A phenylalanine on a long helix of DNA polymerase epsilon subunit 3, from Pancrustacea, is the landmark of this binding site. Its ring lies amid a broad hydrophobic surface and meets both helices of the starting design, a 77-residue minibinder.

Target sequence: MAERPEDLNLPNSIVMRLIKDSLPPGVLVSKEARSAIARAASVFVLYATSTANALAQANKKKTLTGQDVLDAIKEMDFEQFVEPLTECLEAFKRSQQSKKELKEAKAKAKKQERSPAKKGAPAEEQAAEEELGEDVVDVQE

Starting binder: SDDDDDDDSEEDLEVLYLLRQFGKLVVAEYERLIEEYEESKDGSPEEREKAAKELSRFLKIQQKALKVLKDILSNNN

The two are predicted to dock like this:
């Protein structure tokens, strides 16, 4: 049905019952437990977002940043996740910056000439993609 | 707005990416803790207590998060 917060007027008691019933003490770890864990993860993501917004507002920022999210995760007592997530964010930033620079270089090259035939440099894009892909794969584990 | 002046859009992408990775880590950690809890049933009493305590800690954080979100949703309605 609807997944937006304002469209979900579920009674809080039903939500809490689903979570408690989906993690029975020591009886079954099954598909039901995985489904409940996935729903619990959504709760943590929403809570982290709310906490990060509060931290950004306390610092009178108009935009939410990745650092605000990392600080929120630390406040939620998930400090053990901060280091791996920081590494993921730095790798993501490098990937985005590389894509931006490549796009600008292509735009300048097209503006400088309208060459009909020279597609002679795709190999450098291939090498750059290979380097970034290896780092991302290791972090994604 | 085309492609060059999206610095705030880039920060939004960074935040969304980070939140997605956080969700994946939470799922993986819950799965690991549940597996260790199940394996601890064949272990020593100390191993069982340690596994149960670790899982209970995550469940307590989840309950706190639900309480805060419930309060936020009630105040906004």
């Amino acid at each position: 049905m609807a997944e937006r917060p304002e469209d979900l007027n579920l009674p809080n008691s039903i939500v809490m019952r689903l979570i408690k019933d989906s993690l029975p003490p020591g009886v079954l770890v099954s598909k039901e437990a995985r489904s409940a864990i996935a729903r619990a993860a959504s709760v943590f993501v929403l809570y982290a977002t709310s906490t990060a917004n509060a931290l950004a507002q306390a610092n009178k920022k108009k935009t939410l940043t990745g650092q605000d999210v990392l600080d929120a995760i630390k406040e939620m007592d998930f400090e053990q996740f901060v280091e791996p997530l920081t590494e993921c964010l730095e790798a993501f930033k490098r990937s985005q910056q590389s894509k931006k620079e490549l796009k600008e270089a292509k735009a300048k090259a097209k503006k400088q000439e309208r060459s009909p035939a020279k597609k002679g440099a795709p190999a450098e894009e291939q090498a750059a993609e290979e380097e970034l892909g290896e780092d991302v794969v290791d972090v994604q584990e | 707005s085309d492609d060059d002046d999206d610095d705030d859009s880039e920060e939004d992408l960074e935040v969304l990416y980070l939140l997605r990775q956080f969700g994946k880590l939470v799922v993986a950690e819950y799965e690991r803790l549940i597996e260790e809890y199940e394996e601890s049933k064949d272990g020593s009493p100390e191993e069982r207590e340690k596994a149960a305590k670790e899982l209970s800690r995550f469940l307590k954080i989840q309950q706190k998060a639900l309480k805060v979100l419930k309060d936020i949703l009630s105040n906004n309605n």

That phenylalanine is the target's F44. The binder's first helix runs past it, reaching from the target's F92 to I37, while the second lies along the target's V43, Y47 and F78. All structures and binding effects described here come from computation, not measurement. Each candidate carries one edit to the reference, the best design up to that point.

## Candidate 1: E31V

When E31V is modeled, the complex with the target is stabilized. The glutamate, on the binder's first helix, only grazes the target's I37. Valine instead settles against the target's I19, S22 and L23, and binder V27 gains a contact with target L18. A branched hydrocarbon probably suits this largely nonpolar patch better than a carboxylate, which is costly to strip of water. E31V is carried forward in the new reference.

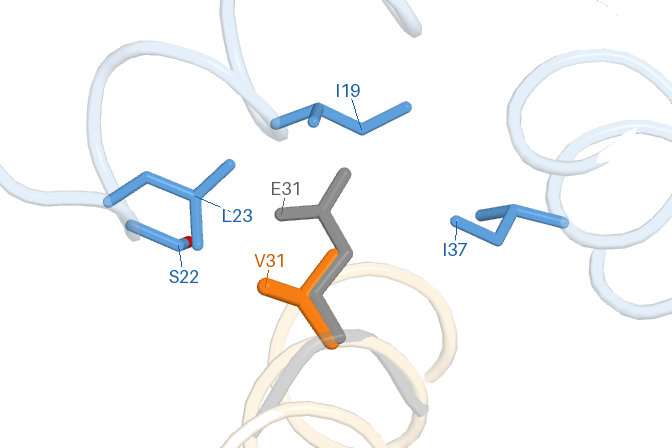
E31V near target I19, S22, L23 and I37, with the old binder laid onto the new pose; the old side chain is gray, the new one orange and target residues blue. Each close-up shows one of several predicted models, with close polar atoms joined by dashes; a bond that most other predictions lack is treated as absent in the text.

## Candidate 2: I72Y

Computationally, the binder carrying I72Y binds comparably to the reference. The isoleucine, on the second helix, brushes the target's S50, and tyrosine finds no lasting partner. A larger ring apparently adds little at the edge of the interface. I72 stays.

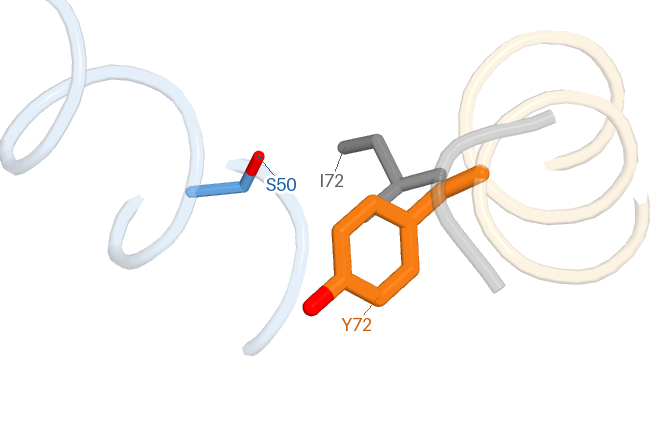
I72Y beside target S50.

## Candidate 3: K64R

Of the reference and the K64R variant, neither is predicted to be the better binder. Lysine on the second helix makes glancing contact with the target's Y47, whereas arginine forms a salt bridge with the target's D77. The new pair brings no evident gain, perhaps because water competes well for both charges. K64 is kept.

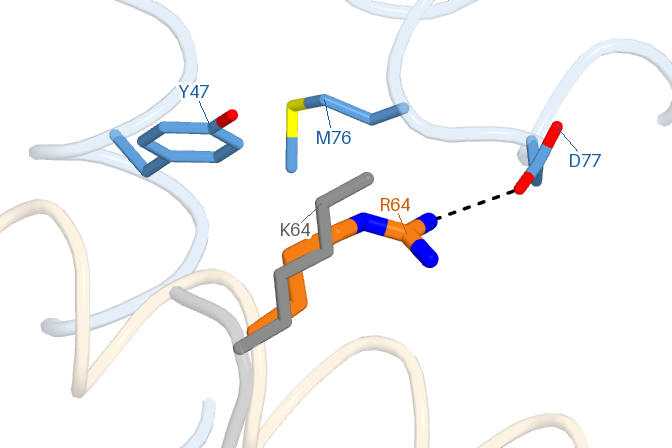
K64R with target Y47, M76 and D77.

## Candidate 4: E11Q

Modeling E11Q leaves the stability of the complex essentially unaffected. The glutamate, early in the first helix, hydrogen-bonds to the target's T63; glutamine only skims the loop formed by target T63, L64 and T65. Binder E10 also loses its salt bridge to target K100, while binder L73 picks up target R4. These peripheral changes seem either minor or mutually offsetting, and the edit is dropped.

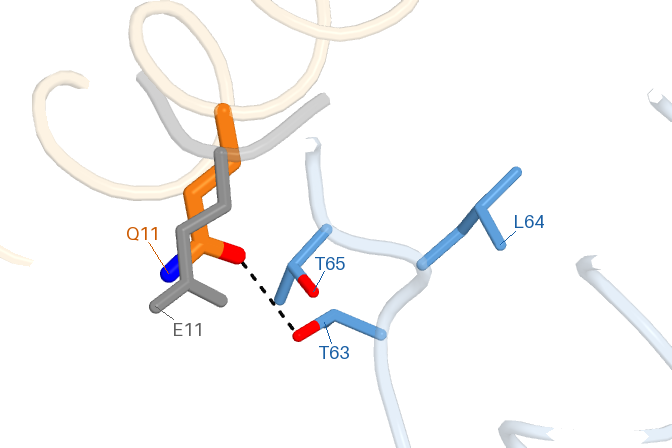
E11Q next to target T63, L64 and T65.

## Candidate 5: E10D

The binder carrying E10D is computed to bind about as well as the reference. Aspartate retains the charge but is one methylene shorter, and the salt bridge from this first-helix position to the target's K100 gives way to a faint contact with target Q96. The bridge thus appears dispensable. The reference is unchanged.

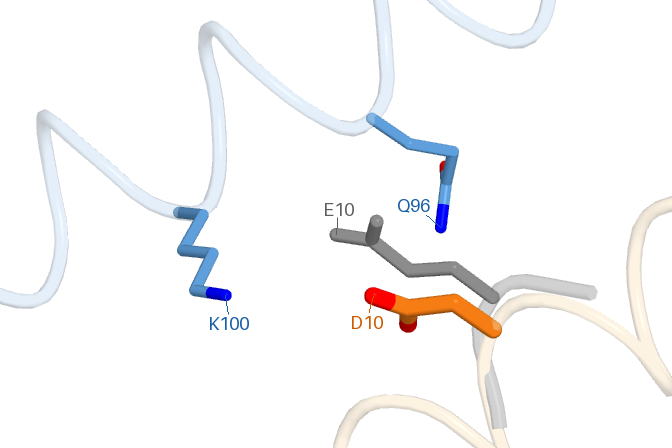
E10D with target Q96 and K100.

## Candidate 6: I34K

Between the reference and the I34K variant, the better predicted binder is the reference. Isoleucine on the first helix rests against the target's I37, but lysine holds no consistent contact. Binder V26 and Y30 lose target A41 and A40, respectively, and the bridge from binder E10 to target K100 opens. New contacts, binder K24 with target D21 and binder V27 with target S22, do not compensate. The isoleucine likely helps seat this stretch of helix, and it is retained.

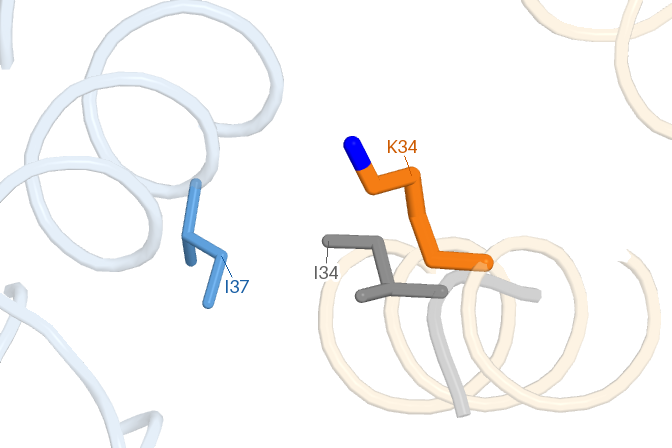
I34K beside target I37.

## Candidate 7: F22D

When F22D is modeled, the complex is strongly destabilized. The phenylalanine projects from the first helix into a pocket lined by the target's F44, V45, A48, I73, M76, F78, F81 and L85. Aspartate reaches only F44, I73 and L85 of that lining, and binder F58 and A65 lose touch with target F44. The likely penalty is twofold: space is left unfilled, and a charge is buried without a partner. F22 remains.

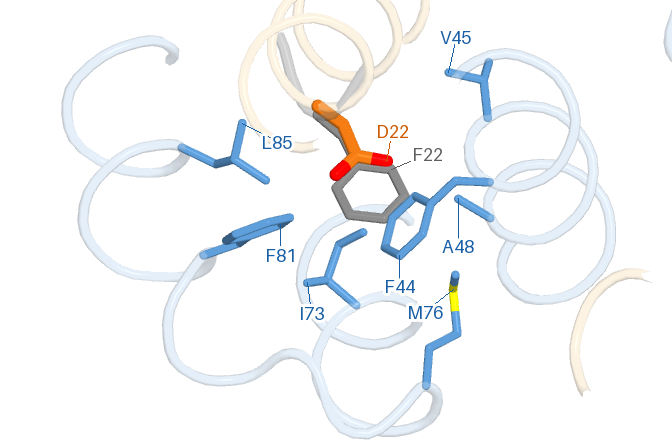
F22D among target F44, V45, A48, I73, M76, F81 and L85.

## Candidate 8: D3N

In the calculation, the D3N binder performs on a par with the reference. This position lies in the binder's acidic N-terminal tail, where neither aspartate nor asparagine keeps hold of the target. Removing one charge so far from the contact surface understandably matters little, and the edit is not adopted.

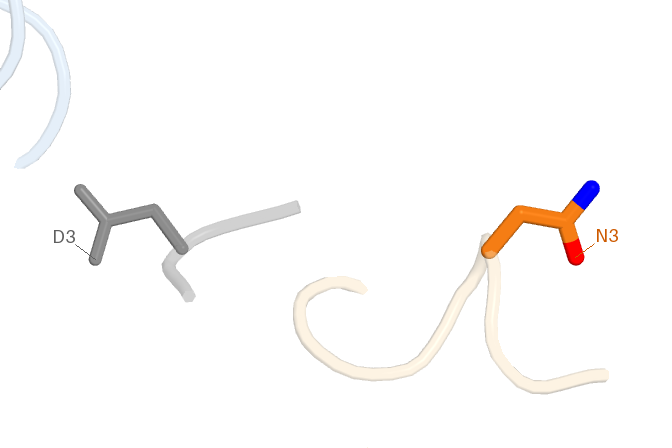
D3N, with the old binder laid onto the new pose and no target residue close enough to be drawn.

## Candidate 9: A65L

Of the reference and the A65L variant, the reference is expected to bind better. Alanine and leucine at this second-helix position both meet the target's F44 and Y47, while in the variant binder V31 loses target I19. The contacts alone do not settle the cause. Plausibly, alanine already fills the room beside the two rings, and leucine nudges the binder out of its fit. A65 is kept.

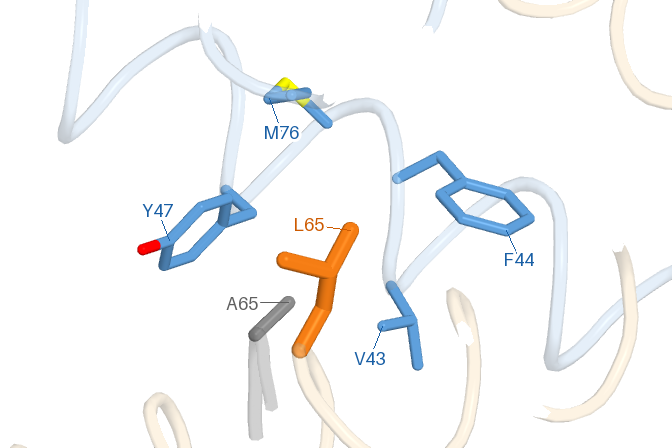
A65L with target V43, F44, Y47 and M76.

## Candidate 10: F22R

With F22R modeled, the complex is severely destabilized. The phenylalanine's fit among the target's F44, I73, F81 and their neighbors is given up, and the variant cannot be placed reliably enough to assign new contacts. Arginine is long and positive, aspartate short and negative, and both fare badly here. The simplest inference is that the pocket needs nonpolar bulk and rejects charge of either sign. The reference stands.

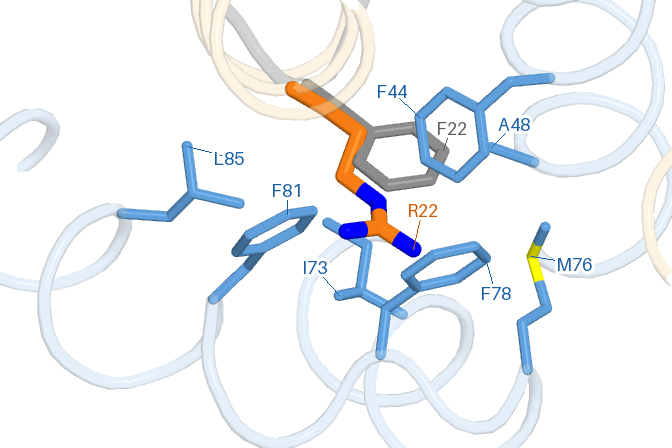
F22R with target F44, A48, I73, M76, F78, F81 and L85.

## Candidate 11: Y17F

Computationally, the binder carrying Y17F is comparable to the reference. Tyrosine on the first helix lies against the target's C88 and F92; phenylalanine preserves both contacts and adds target L89. The shared ring seems to do the work, with the hydroxyl contributing little. Y17 stays.

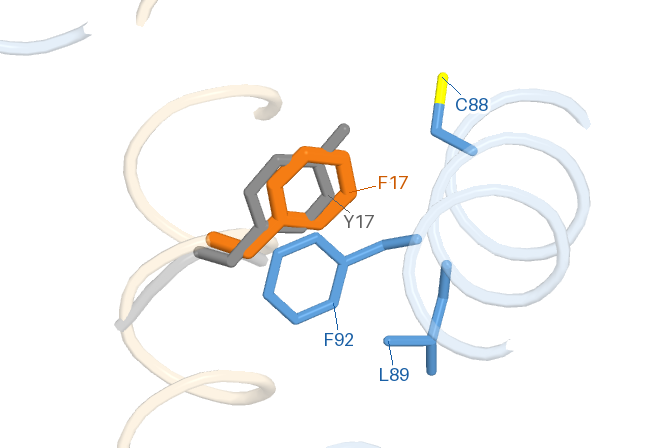
Y17F against target C88, L89 and F92.

## Candidate 12: E11K

Neither the reference nor the E11K variant emerges as the better predicted binder. The hydrogen bond to the target's T63 is replaced by a passing contact with target L64, and binder L69 loses target Y47. Negative, neutral and positive side chains all fare alike at binder position 11, which suggests that its hydrogen bond is worth little. The edit is set aside.

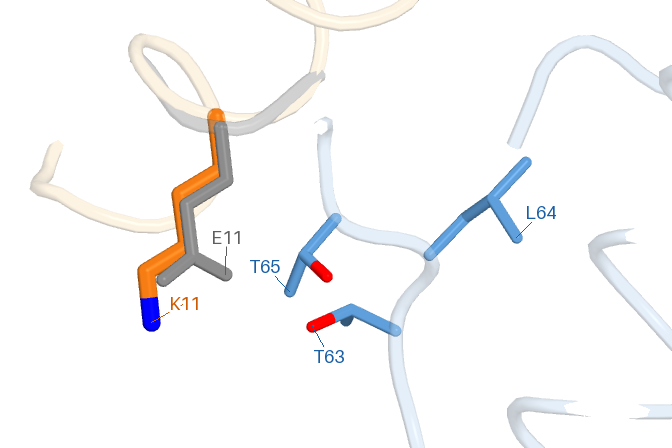
E11K near target T63, L64 and T65.

## Candidate 13: L13M

When L13M is modeled, the complex is about as stable as before. In the reference, this first-helix leucine lightly touches the target's F92 and Q96. Flexible methionine leans more fully on F92, but exchanging one hydrophobic chain for another at the rim seems to be an even trade. L13 is retained.

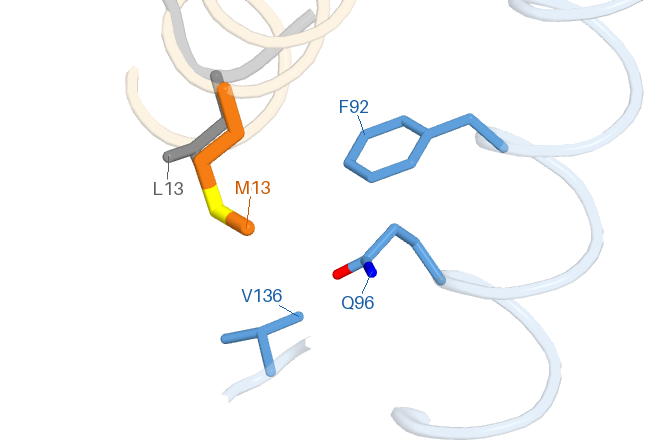
L13M with target F92, Q96 and V136.

## Candidate 14: L18W

The binder carrying L18W is predicted to bind far less favorably than the reference. Leucine and tryptophan at this first-helix position contact the same target residues: G66, V69, L70, L85 and L89. The differences appear around them. Binder V15 loses target V69, binder E10 loses its bridge to target K100, and binder E14 leaves target K93 for a hydrogen bond to the backbone of target G66. The rigid indole is probably too large for the recess and displaces the helix. The binder keeps L18.

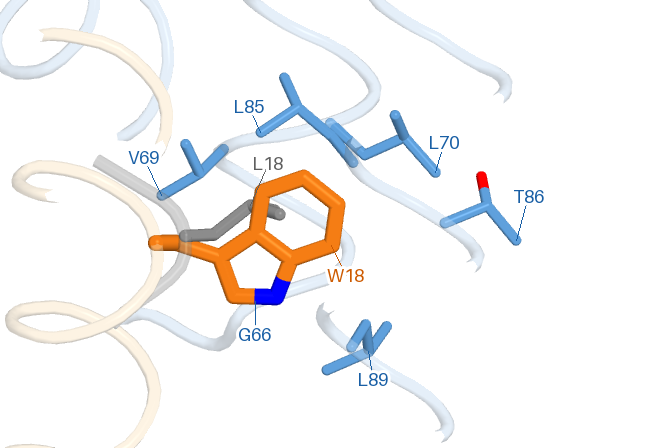
Binder L18W among target G66, V69, L70, L85, T86 and L89.

## Candidate 15: G23E

Prediction favors neither the reference nor the G23E variant. Glycine on the first helix sits just within reach of the target's L10, A41 and V45. Glutamate lies against V45, and the binder resettles on the target. Binder Q21, Y30 and L66 gain target C88, F44 and P11, respectively, while binder K24 and V27 lose target L18, and binder V31 loses target I19. Gains and losses apparently balance, and G23 stays.

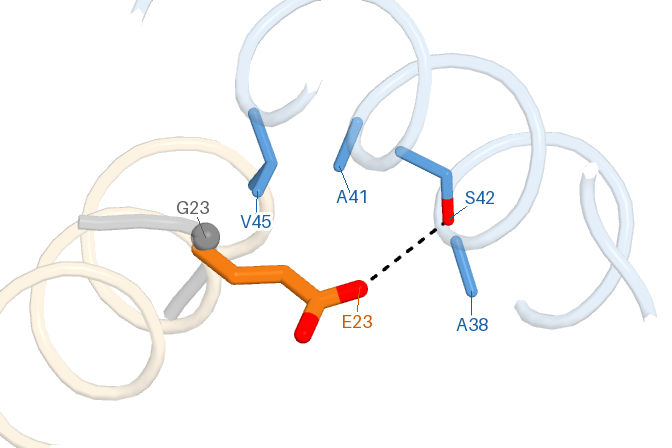
G23E with target A38, A41, S42 and V45, the old binder laid onto the new pose.

## Candidate 16: F58K

Modeling F58K destabilizes the complex. The phenylalanine, on the second helix, nestles against the target's F44 and F78, whereas lysine scarcely reaches either. Binder Y30 gains a contact with target F44, but this does not make up the loss. A flat aromatic face likely covers these rings better than a slender, charged chain can. F58 is kept.

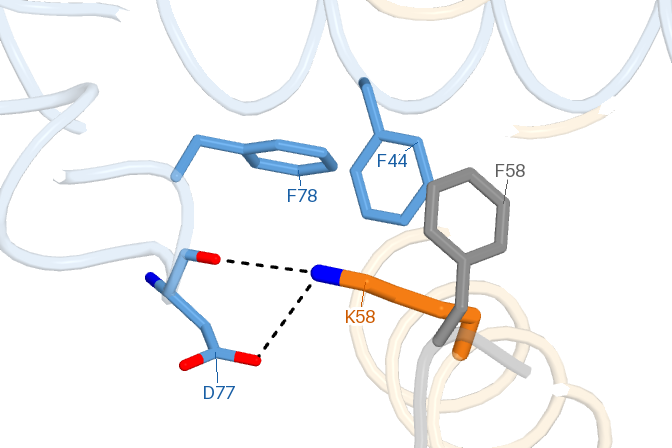
F58K with target F44, D77 and F78.

## Candidate 17: I61K

Of the reference and the I61K variant, the better predicted binder is the variant. Isoleucine on the second helix contacts the target's F44 and F78. Lysine keeps both contacts and also reaches the target's D77, forming a salt bridge with its side chain and a hydrogen bond to its backbone. The position seems to suit both parts of lysine, with the methylenes against the rings and the ammonium group at the acidic loop. I61K is carried forward.

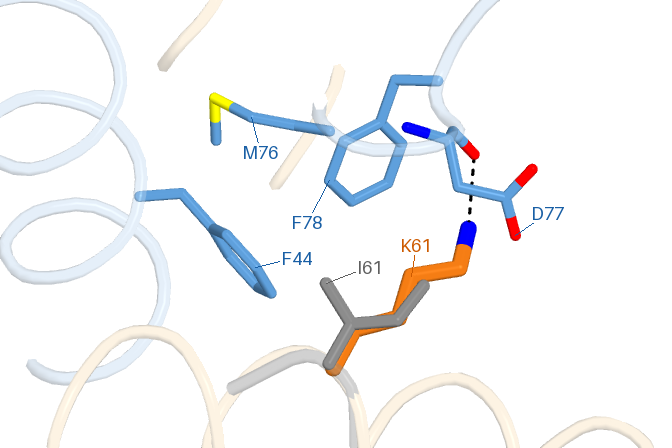
I61K with target F44, M76, D77 and F78.

## The final design

The best design overall carries E31V+I61K. It is predicted to bind better than the starting design, and its interface is modeled with confidence. In that model, binder R57 joins K61 in pairing with the target's D77.

Final binder: SDDDDDDDSEEDLEVLYLLRQFGKLVVAEYVRLIEEYEESKDGSPEEREKAAKELSRFLKKQQKALKVLKDILSNNN

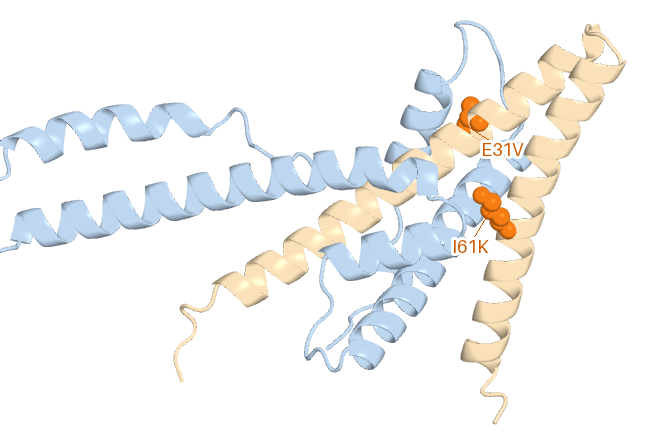
The whole final complex, with the target pale blue, the binder pale orange and the side chains that differ from the start as orange spheres.

## What the target wants

The predictions favor a hydrophobic core of well-matched shape. Binder F22 and L18 are the most sensitive positions tested: the first calls for a large nonpolar ring in the pocket beside the target's F44, the second for a leucine-sized chain between the target's V69 and L89. Around them, the models prefer an aromatic side chain at binder position 58, a small one at 65, and branched aliphatic ones at 31 and 34, facing the target's I19, L23 and I37.

Charge is favored where it adds to existing packing, as binder K61 does at the target's D77. Salt bridges and hydrogen bonds made or lost at binder positions 10, 11 and 64 have little predicted effect. The changes to avoid, by these predictions, are a charge at binder position 22, lysine in place of the hydrophobic side chains at 34 and 58, and extra bulk at 18 and 65.